# Reading the interface between a minibinder and ZapA

Our starting design is an 87-residue minibinder that lays its third helix across the helices of its target, the cell division protein ZapA from Bacillota. Its second helix supports one end of that contact, while a short strand pairs with a strand of ZapA.

The target: MSSQANRVEVEILGEHYTLKGHESPEYMLMVAHQVNKRMNEIRQRNNKLSLNKVAVLSAINLVDELIKLQQEYNNLLQMIEPEKTNCSAE

The starting design: DDDDDEDDEDDDAERRRGEHKEIDFNFAPFFFPYVEEALRVVIRFAKDEDDDDESKSIVKKLIKVAFKKMRLEMMLMIVIAIIILNN

The predicted pose of the binder on its target:
């Protein structure tokens, strides 16, 4: 099976990048567009930040959201399968 | 094809000094286990056939949260790659 990677070119905060991966081009484009949208929202609220600072702040916000989503996921899973919450060996 | 003539001087082919800004979208293995777990829960609930509206709502939320987590993790992967590329 040939390992054919897909490539899409995207623009994030005015800079051009190529995404390389095995996901569909449409999916990679969608994810990149959401990244660009979030970074531009941060830049709008903090219009003096450099690209590096916008990216770092975006990463911190994403990590914060992920931590909260993990907690929500665990709570929902416990409501459905309570036995799994006793297993901390993961 | 057979010619090897596409190589107008290999200096441009595999030089990785002036990095073109390429991001590797290959971190998905870290993120898929909880989507797989959520799908397993969905299959179990479909087999029981005694789902009430409350249980259906919770399972739907679990699936939505799992896919949102996966999407945000992929977004974070891109953001981290951008930070690395600009240092």
């Amino acid at each position: 099976m040939s390992s054919q990677a897909n490539r899409v070119e995207v623009e994030i905060l005015g800079e051009h990048y190529t995404l390389k991966g095995h996901e569909s081009p449409e999916y990679m484009l969608m994810v990149a567009h959401q990244v660009n949208k979030r970074m531009n929202e941060i830049r709008q609220r903090n219009n003096k930040l450099s690209l590096n600072k916008v990216a770092v702040l975006s990463a911190i916000n994403l990590v914060d959201e992920l931590i909260k989503l993990q907690q929500e996921y665990n709570n929902l899973l416990q409501m459905i399968e309570p036995e799994k919450t006793n297993c901390s060996a993961e | 094809d057979d010619d090897d003539d596409e190589d107008d001087e290999d200096d441009d082919a595999e030089r990785r000094r002036g990095e073109h800004k390429e991001i590797d979208f290959n971190f998905a293995p870290f993120f898929f286990p909880y989507v797989e777990e959520a799908l397993r829960v969905v299959i179990r609930f479909a087999k029981d056939e005694d789902d009430d509206d409350e249980s259906k709502s919770i399972v739907k939320k679990l699936i939505k949260v799992a896919f949102k987590k996966m999407r945000l993790e992929m977004m974070l992967m891109i953001v981290i790659a951008i930070i690395i590329l600009n240092n």

The binder's Met75, Leu76, Ile78 and Val79 cover a largely nonpolar surface, and its Tyr34, Leu62 and Val65 gather around ZapA's Tyr73. Every structure here is predicted, and every outcome is calculated from those structures rather than measured. Each round makes one or more swaps in the template, meaning the best design so far.

## Round 1: L62I

We begin in the third helix, where the binder's Leu62 rests against ZapA's Tyr73, Leu76 and Leu77. With isoleucine, predicted affinity is about the same, and the template stays. The new side chain keeps those partners and adds Ile80, which the binder's Val41 releases. A similarly sized hydrophobic residue seems to serve equally well.

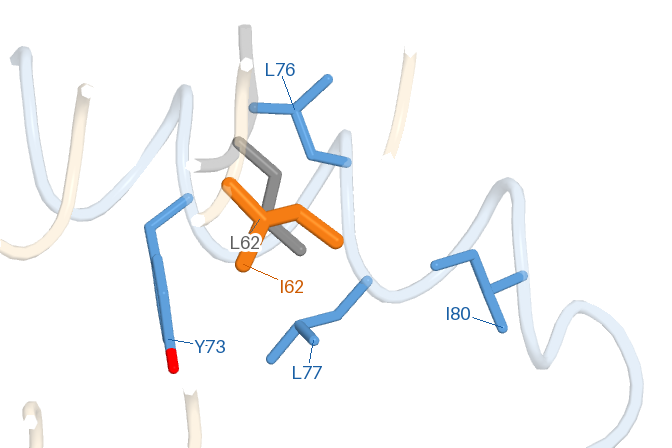
L62I, with the old side chain gray, the new one orange, and target residues Tyr73, Leu76, Leu77 and Ile80 blue. These views use one predicted model apiece and draw its polar contacts as dashes; the description keeps to bonds found in a majority of the models.

## Round 2: F25I

The binder's loop residue Phe25 touches ZapA's Glu23, Tyr27, Met28 and Val31, and makes a backbone hydrogen bond with Lys20. Swap in isoleucine, and computed binding holds steady. Only the Met28 contact and the backbone bond survive, which suggests that the ring's wider reach is dispensable.

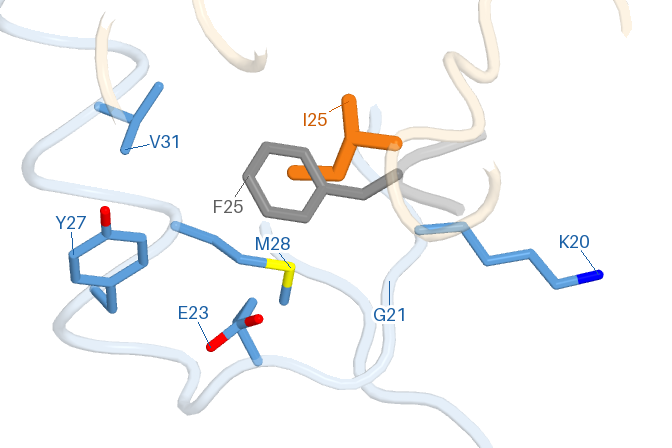
F25I among target residues Lys20, Glu23, Tyr27, Met28 and Val31.

## Round 3: F30E and F31P

Next, two loop phenylalanines of the binder, neither in lasting contact with ZapA, become glutamate and proline. The prediction comes out level. The replacements also stay clear of the target, so in this template there appears to be little at stake.

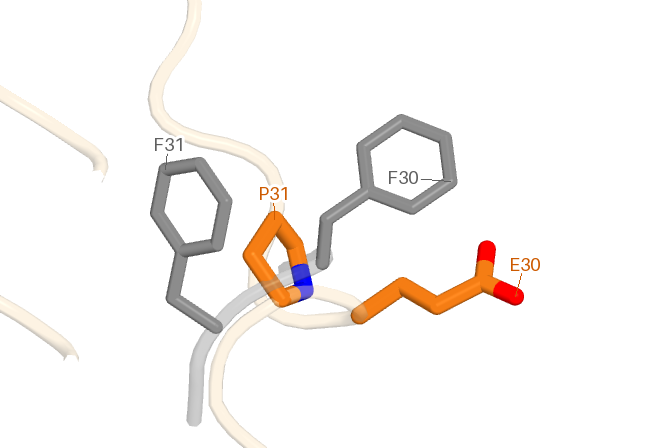
F30E and F31P, with no target residue near enough to draw.

## Round 4: R44N and L72I

Arg44, in the binder's second helix, forms a salt bridge with ZapA's Glu81. Leu72, in its third, meets the target's Leu62, Glu65, Leu66 and Leu69. Replacing them with asparagine and isoleucine leaves predicted affinity essentially unchanged. Asn44 only grazes Glu81, and Ile72 keeps all its partners except Leu69. Apparently the salt bridge can be spared.

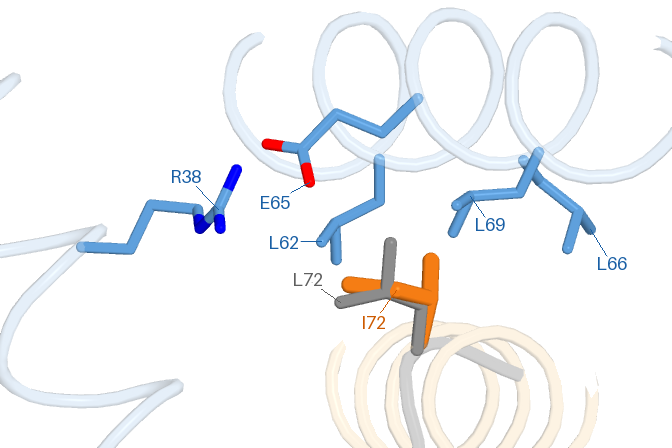
L72I beside target residues Arg38, Leu62, Glu65, Leu66 and Leu69.

## Round 5: Y34F

The binder's Tyr34, in the second helix, leans on ZapA's Tyr73 and shares a hydrogen bond with it involving the backbone. Removing the hydroxyl makes no real difference to computed binding. Phe34 loses the bond but still meets Tyr73, so the ring may be enough here.

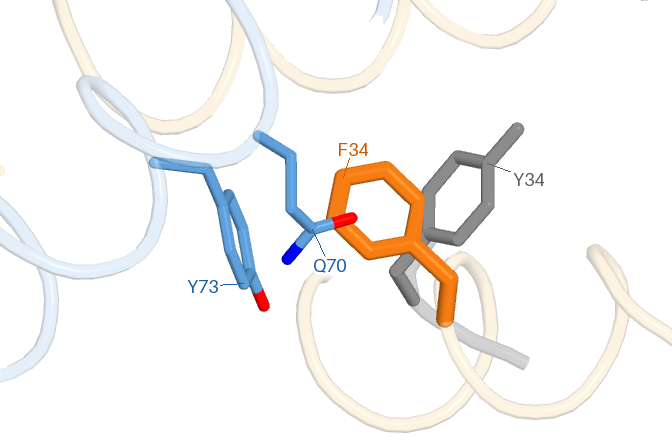
Y34F near target residues Gln70 and Tyr73.

## Round 6: E22Q and L62S

On the binder's strand, Glu22 forms a salt bridge with ZapA's Arg7 and touches Lys20. It becomes glutamine, while the binder's Leu62, seated on the target's Tyr73, Leu76 and Leu77, becomes serine. Predicted affinity decreases sharply, and we keep the template.

The variant cannot be placed reliably, so we have no new contacts to read. A small polar serine would plausibly leave that hydrophobic patch poorly covered, but this round cannot separate the two swaps.

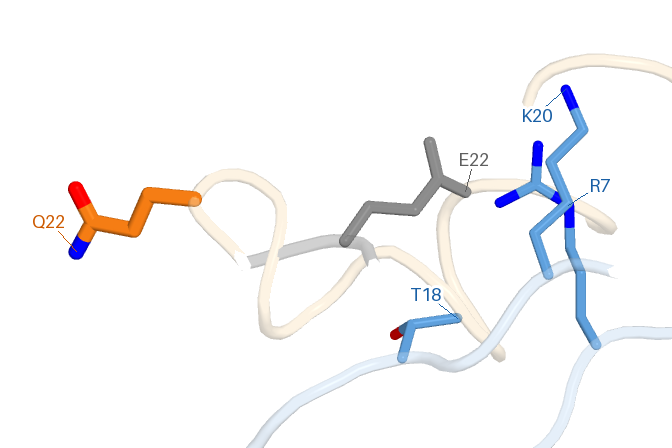
E22Q, with the variant overlaid on the earlier design's pose, near target residues Arg7, Thr18 and Lys20.

## Round 7: K21M

Just before the strand, the binder's Lys21 pairs its charge with ZapA's Glu15, lies against Tyr17 and bonds to the backbone of Thr18. Methionine ties with it in the prediction. The salt bridge goes, while the other two interactions remain, presumably because neither needs a charge.

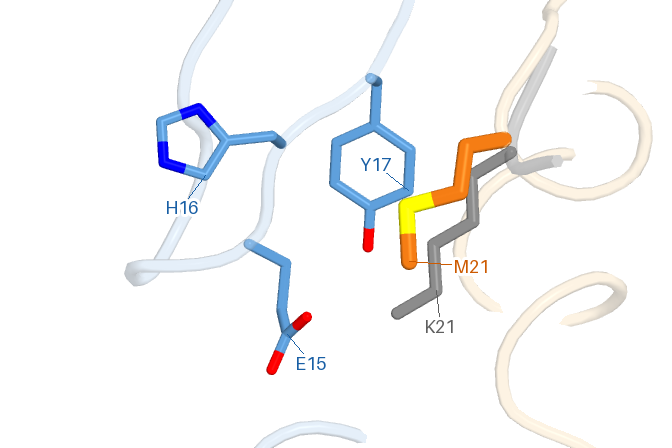
K21M alongside target residues Glu15, His16 and Tyr17.

## Round 8: D24E

Asp24, on the binder's strand, makes only glancing contact with ZapA's Lys20. Lengthen it to glutamate, and computed binding stays about where it was. The contact remains marginal and the charge is the same, which probably explains the tie.

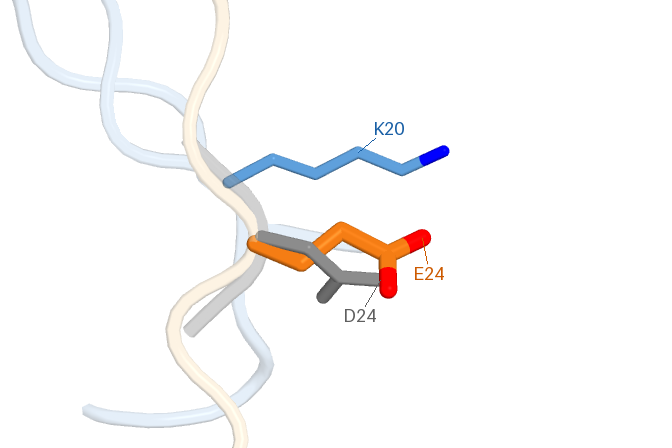
D24E next to the target's Lys20.

## Round 9: V59Q and E73F

In the binder's third helix, Val59 brushes ZapA's Ile80, and Glu73 rests on its Leu66. With glutamine and phenylalanine in their places, predicted affinity hardly moves. Gln59 settles against Ile80, but Phe73 scarcely reaches Leu66, and the target's Tyr73 loses its hydrogen bonds with the binder's Tyr34 and Glu37. Gains and losses may cancel.

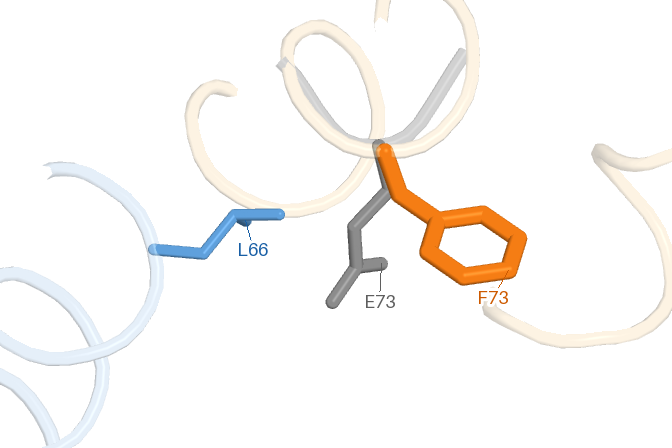
E73F near the target's Leu66.

## Round 10: Y34W and L72F

Now two binder residues grow: Tyr34, against ZapA's Tyr73, and Leu72, against its Leu62, Glu65, Leu66 and Leu69. The pair finishes even in the prediction, so our template is still the starting design. Phe72 adds the target's Arg38 to its partners, whereas Trp34 largely lets go of Tyr73. Extra bulk seems to be accommodated without any net benefit.

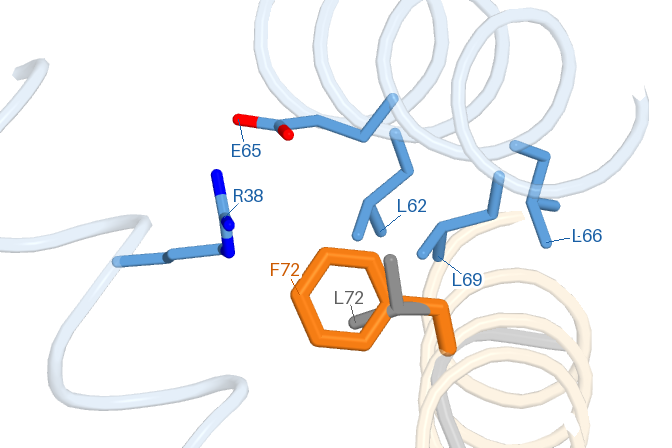
L72F among target residues Arg38, Leu62, Glu65, Leu66 and Leu69.

## Round 11: K69M

Lys69, in the binder's third helix, lies across ZapA's Leu66, Leu69 and Gln70, and hydrogen-bonds to that glutamine. With methionine, predicted affinity increases, and this design becomes the template.

Met69 meets the target's Leu69, Gln70 and Tyr73, while the binder's Tyr34 now touches Gln70 and takes over hydrogen bonding to it. The likely lesson is that a flexible, uncharged chain suits this leucine-rich surface, avoiding the cost of pulling a charge partly out of water.

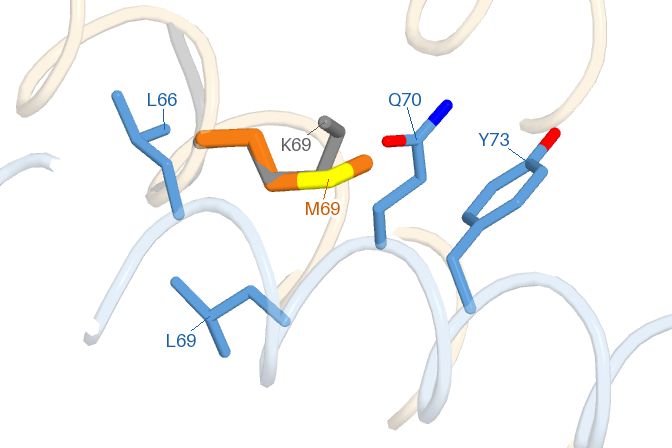
K69M with target residues Leu66, Leu69, Gln70 and Tyr73.

## Round 12: E22V and F32Q

The binder's Glu22 bridges to ZapA's Arg7 and touches Thr18 and Lys20. Its Phe32, in the second helix, has no regular partner on the target. They become valine and glutamine, and computed binding goes up. Both swaps join K69M in the template.

Val22 only skims Thr18 and Lys20, and Gln32 stays out of contact, so these contacts don't explain the gain. Valine's preference for strands could help, as could a more polar residue at position 32, but we cannot credit either alone.

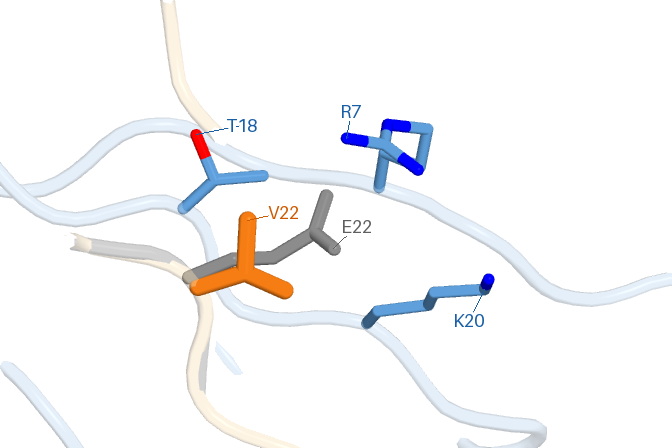
E22V beside target residues Arg7, Thr18 and Lys20.

## Round 13: K21L and L72T

In this template, the binder's Lys21 touches ZapA's Tyr17 and bonds to the Thr18 backbone, while its Leu72 meets the target's Glu65, Leu66 and Leu69. The version with leucine and threonine comes out behind in the prediction and is set aside.

Leu21 has only faint contacts and lacks the backbone bond. Thr72 trades ZapA's Leu69 for its Leu62. Looser strand pairing or a small polar residue among leucines could each be responsible.

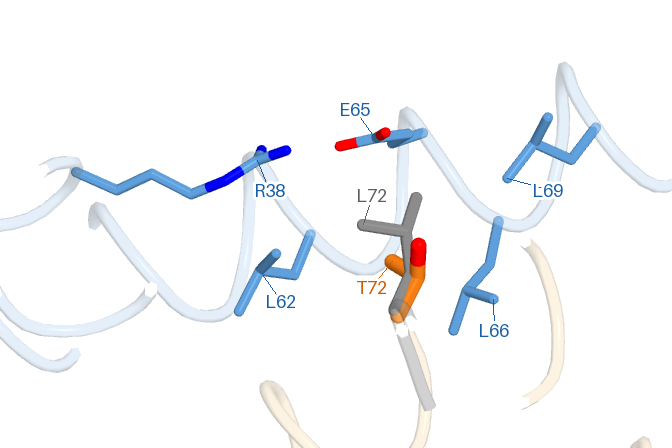
L72T near target residues Arg38, Leu62, Glu65, Leu66 and Leu69.

## Round 14: F31P

We return to the binder's loop residue Phe31, which in the current template lies against ZapA's Leu66 and Gln70. When it becomes proline, predicted affinity decreases. Pro31 makes no lasting contact, and the binder's Tyr34 loses its hold on Gln70.

Compare round 3, where the same swap, alongside F30E, is neutral. There the ring has no steady partner, so its value probably depends on how the rest of the design positions the loop.

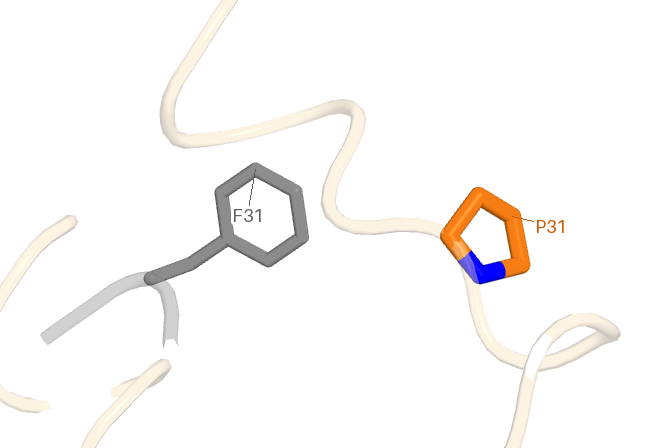
F31P, with the old binder overlaid on the new pose and no target residue close enough to show.

## Round 15: M75L

Met75, in the binder's third helix, nestles among ZapA's Val31, Gln34, Val35, Arg38 and Leu62. Leucine leaves computed binding much the same, and the template keeps methionine. Leu75 reaches all the same partners, suggesting that either nonpolar chain can fill this site.

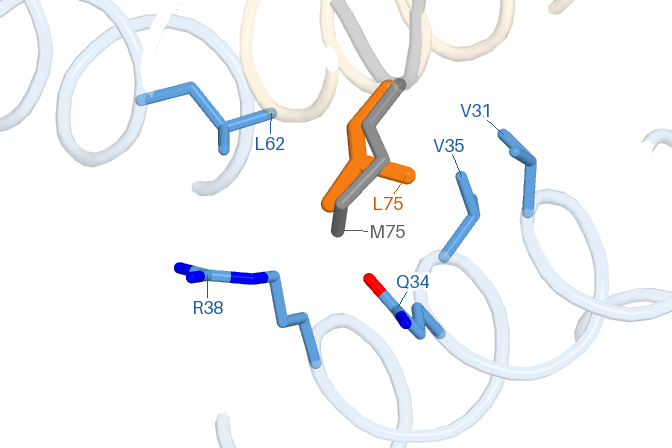
M75L among target residues Val31, Gln34, Val35, Arg38 and Leu62.

## Round 16: F31L

This time leucine replaces the binder's Phe31, the ring against ZapA's Leu66 and Gln70. Computed binding goes down. Leu31 just brushes Leu66, and the binder's Met69, which reaches that residue in the current template, loses it. Taken with proline, this suggests that the site needs the size or flat face of the ring, beyond simple hydrophobicity.

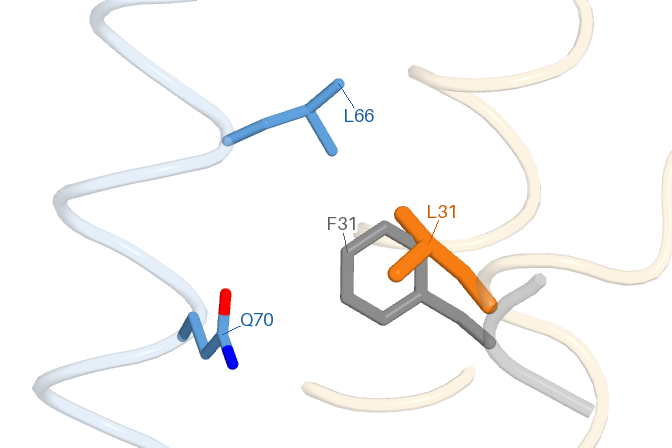
F31L beside target residues Leu66 and Gln70.

## Round 17: A38F and L85Y

Ala38, in the binder's second helix, lightly touches ZapA's Tyr73. Leu85, near the end of its third, rests on the target's Tyr17. Making both aromatic puts the design behind in the prediction.

Neither ring makes more than slight contact. Despite some new contacts elsewhere, Tyr73 loses its hydrogen bonds with the binder's Tyr34 and Glu37, and the binder's Phe31 leaves ZapA's Leu66. One or both rings may be nudging the interface out of place.

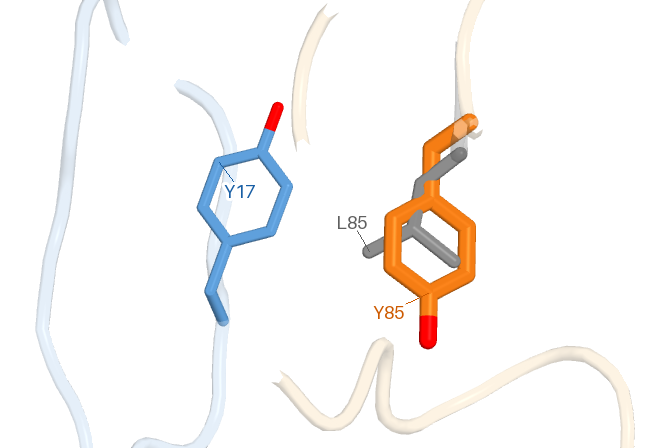
L85Y next to the target's Tyr17.

## Round 18: M69F

The binder's Met69 now spans ZapA's Leu66, Leu69, Gln70 and Tyr73. With phenylalanine there, predicted affinity decreases. Phe69 misses Tyr73, and the binder's Phe31 loses Leu66. Since methionine outranks both lysine and phenylalanine, the site seems to favor a side chain that is flexible as well as nonpolar.

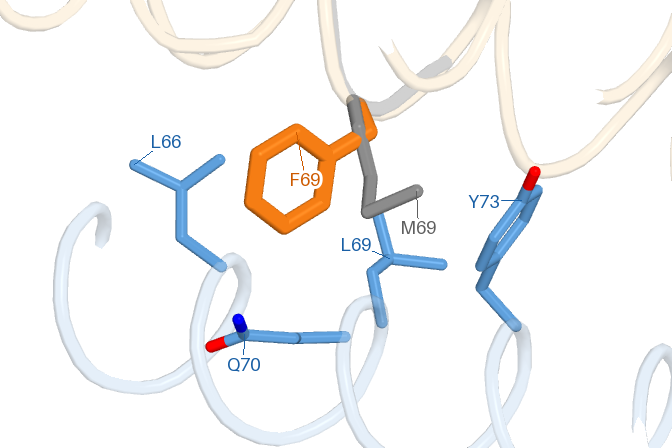
M69F with target residues Leu66, Leu69, Gln70 and Tyr73.

## Round 19: F31P and L72T

Proline replaces the binder's Phe31, which touches ZapA's Leu66 and Gln70, and threonine replaces its Leu72, which meets the target's Glu65, Leu66 and Leu69. Computed binding goes down, and the template stands.

Pro31 is out of contact, Thr72 reaches only ZapA's Leu62 and Leu66, and the binder's Tyr34 again loses Gln70. F31P is unfavorable by itself, so threonine's share remains uncertain.

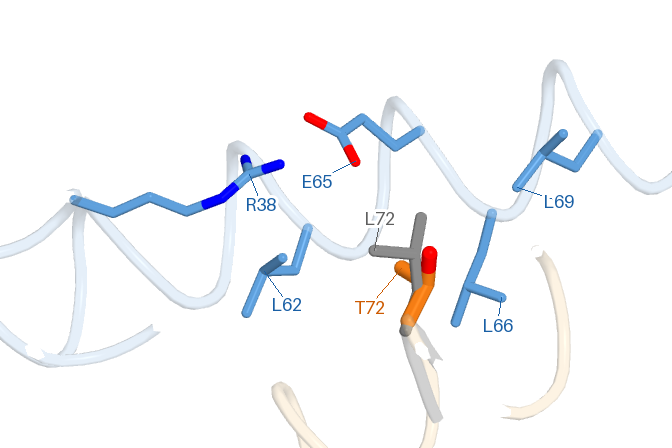
L72T alongside target residues Arg38, Leu62, Glu65, Leu66 and Leu69.

## The design with E22V, F32Q and K69M

The best design overall is the template from round 12. It carries these three swaps, comes out ahead of the start in the prediction, and has a confidently modelled interface.

Its sequence: DDDDDEDDEDDDAERRRGEHKVIDFNFAPFFQPYVEEALRVVIRFAKDEDDDDESKSIVKKLIKVAFKMMRLEMMLMIVIAIIILNN

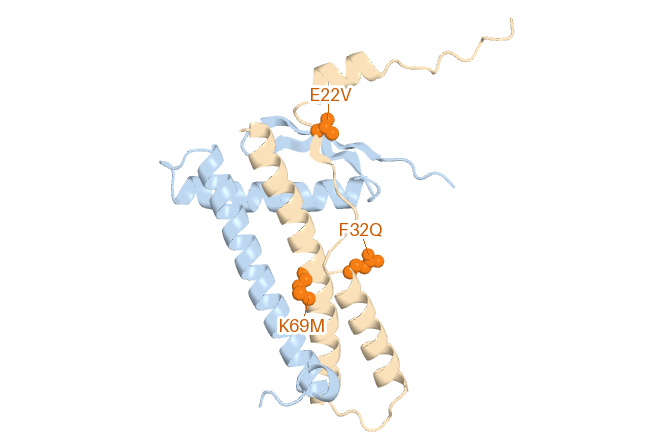
The whole final complex, with ZapA pale blue, the binder pale orange, and the side chains from E22V, F32Q and K69M as orange spheres.

So what does ZapA want from a binder? The predictions favor a long hydrophobic helix face, with binder positions 62, 65 and 69 around the target's Tyr73, and positions 72, 75, 76, 78 and 79 continuing along its helices. Backbone hydrogen bonds from binder positions 21, 23 and 25 secure the target's strand. Several of these positions are never varied, so their role rests on modelled contacts alone.

The clearest preferences in the binder are for flexible, uncharged methionine at 69 and, once the loop meets the target, phenylalanine at 31. Its Tyr34 then supplies a hydrogen bond to ZapA's Gln70. Positions 25, 62, 72 and 75 accept the other hydrophobic residues tried. Valine at 22 and glutamine at 32 are favored as a pair, and the salt bridges from positions 21, 22 and 44 each appear dispensable.

The predictions argue against proline or leucine at an engaged position 31, and against lysine or phenylalanine at 69. More tentatively, because these swaps come only in pairs, they discourage small polar residues at 62 and 72, leucine at 21, and added rings at 38 and 85.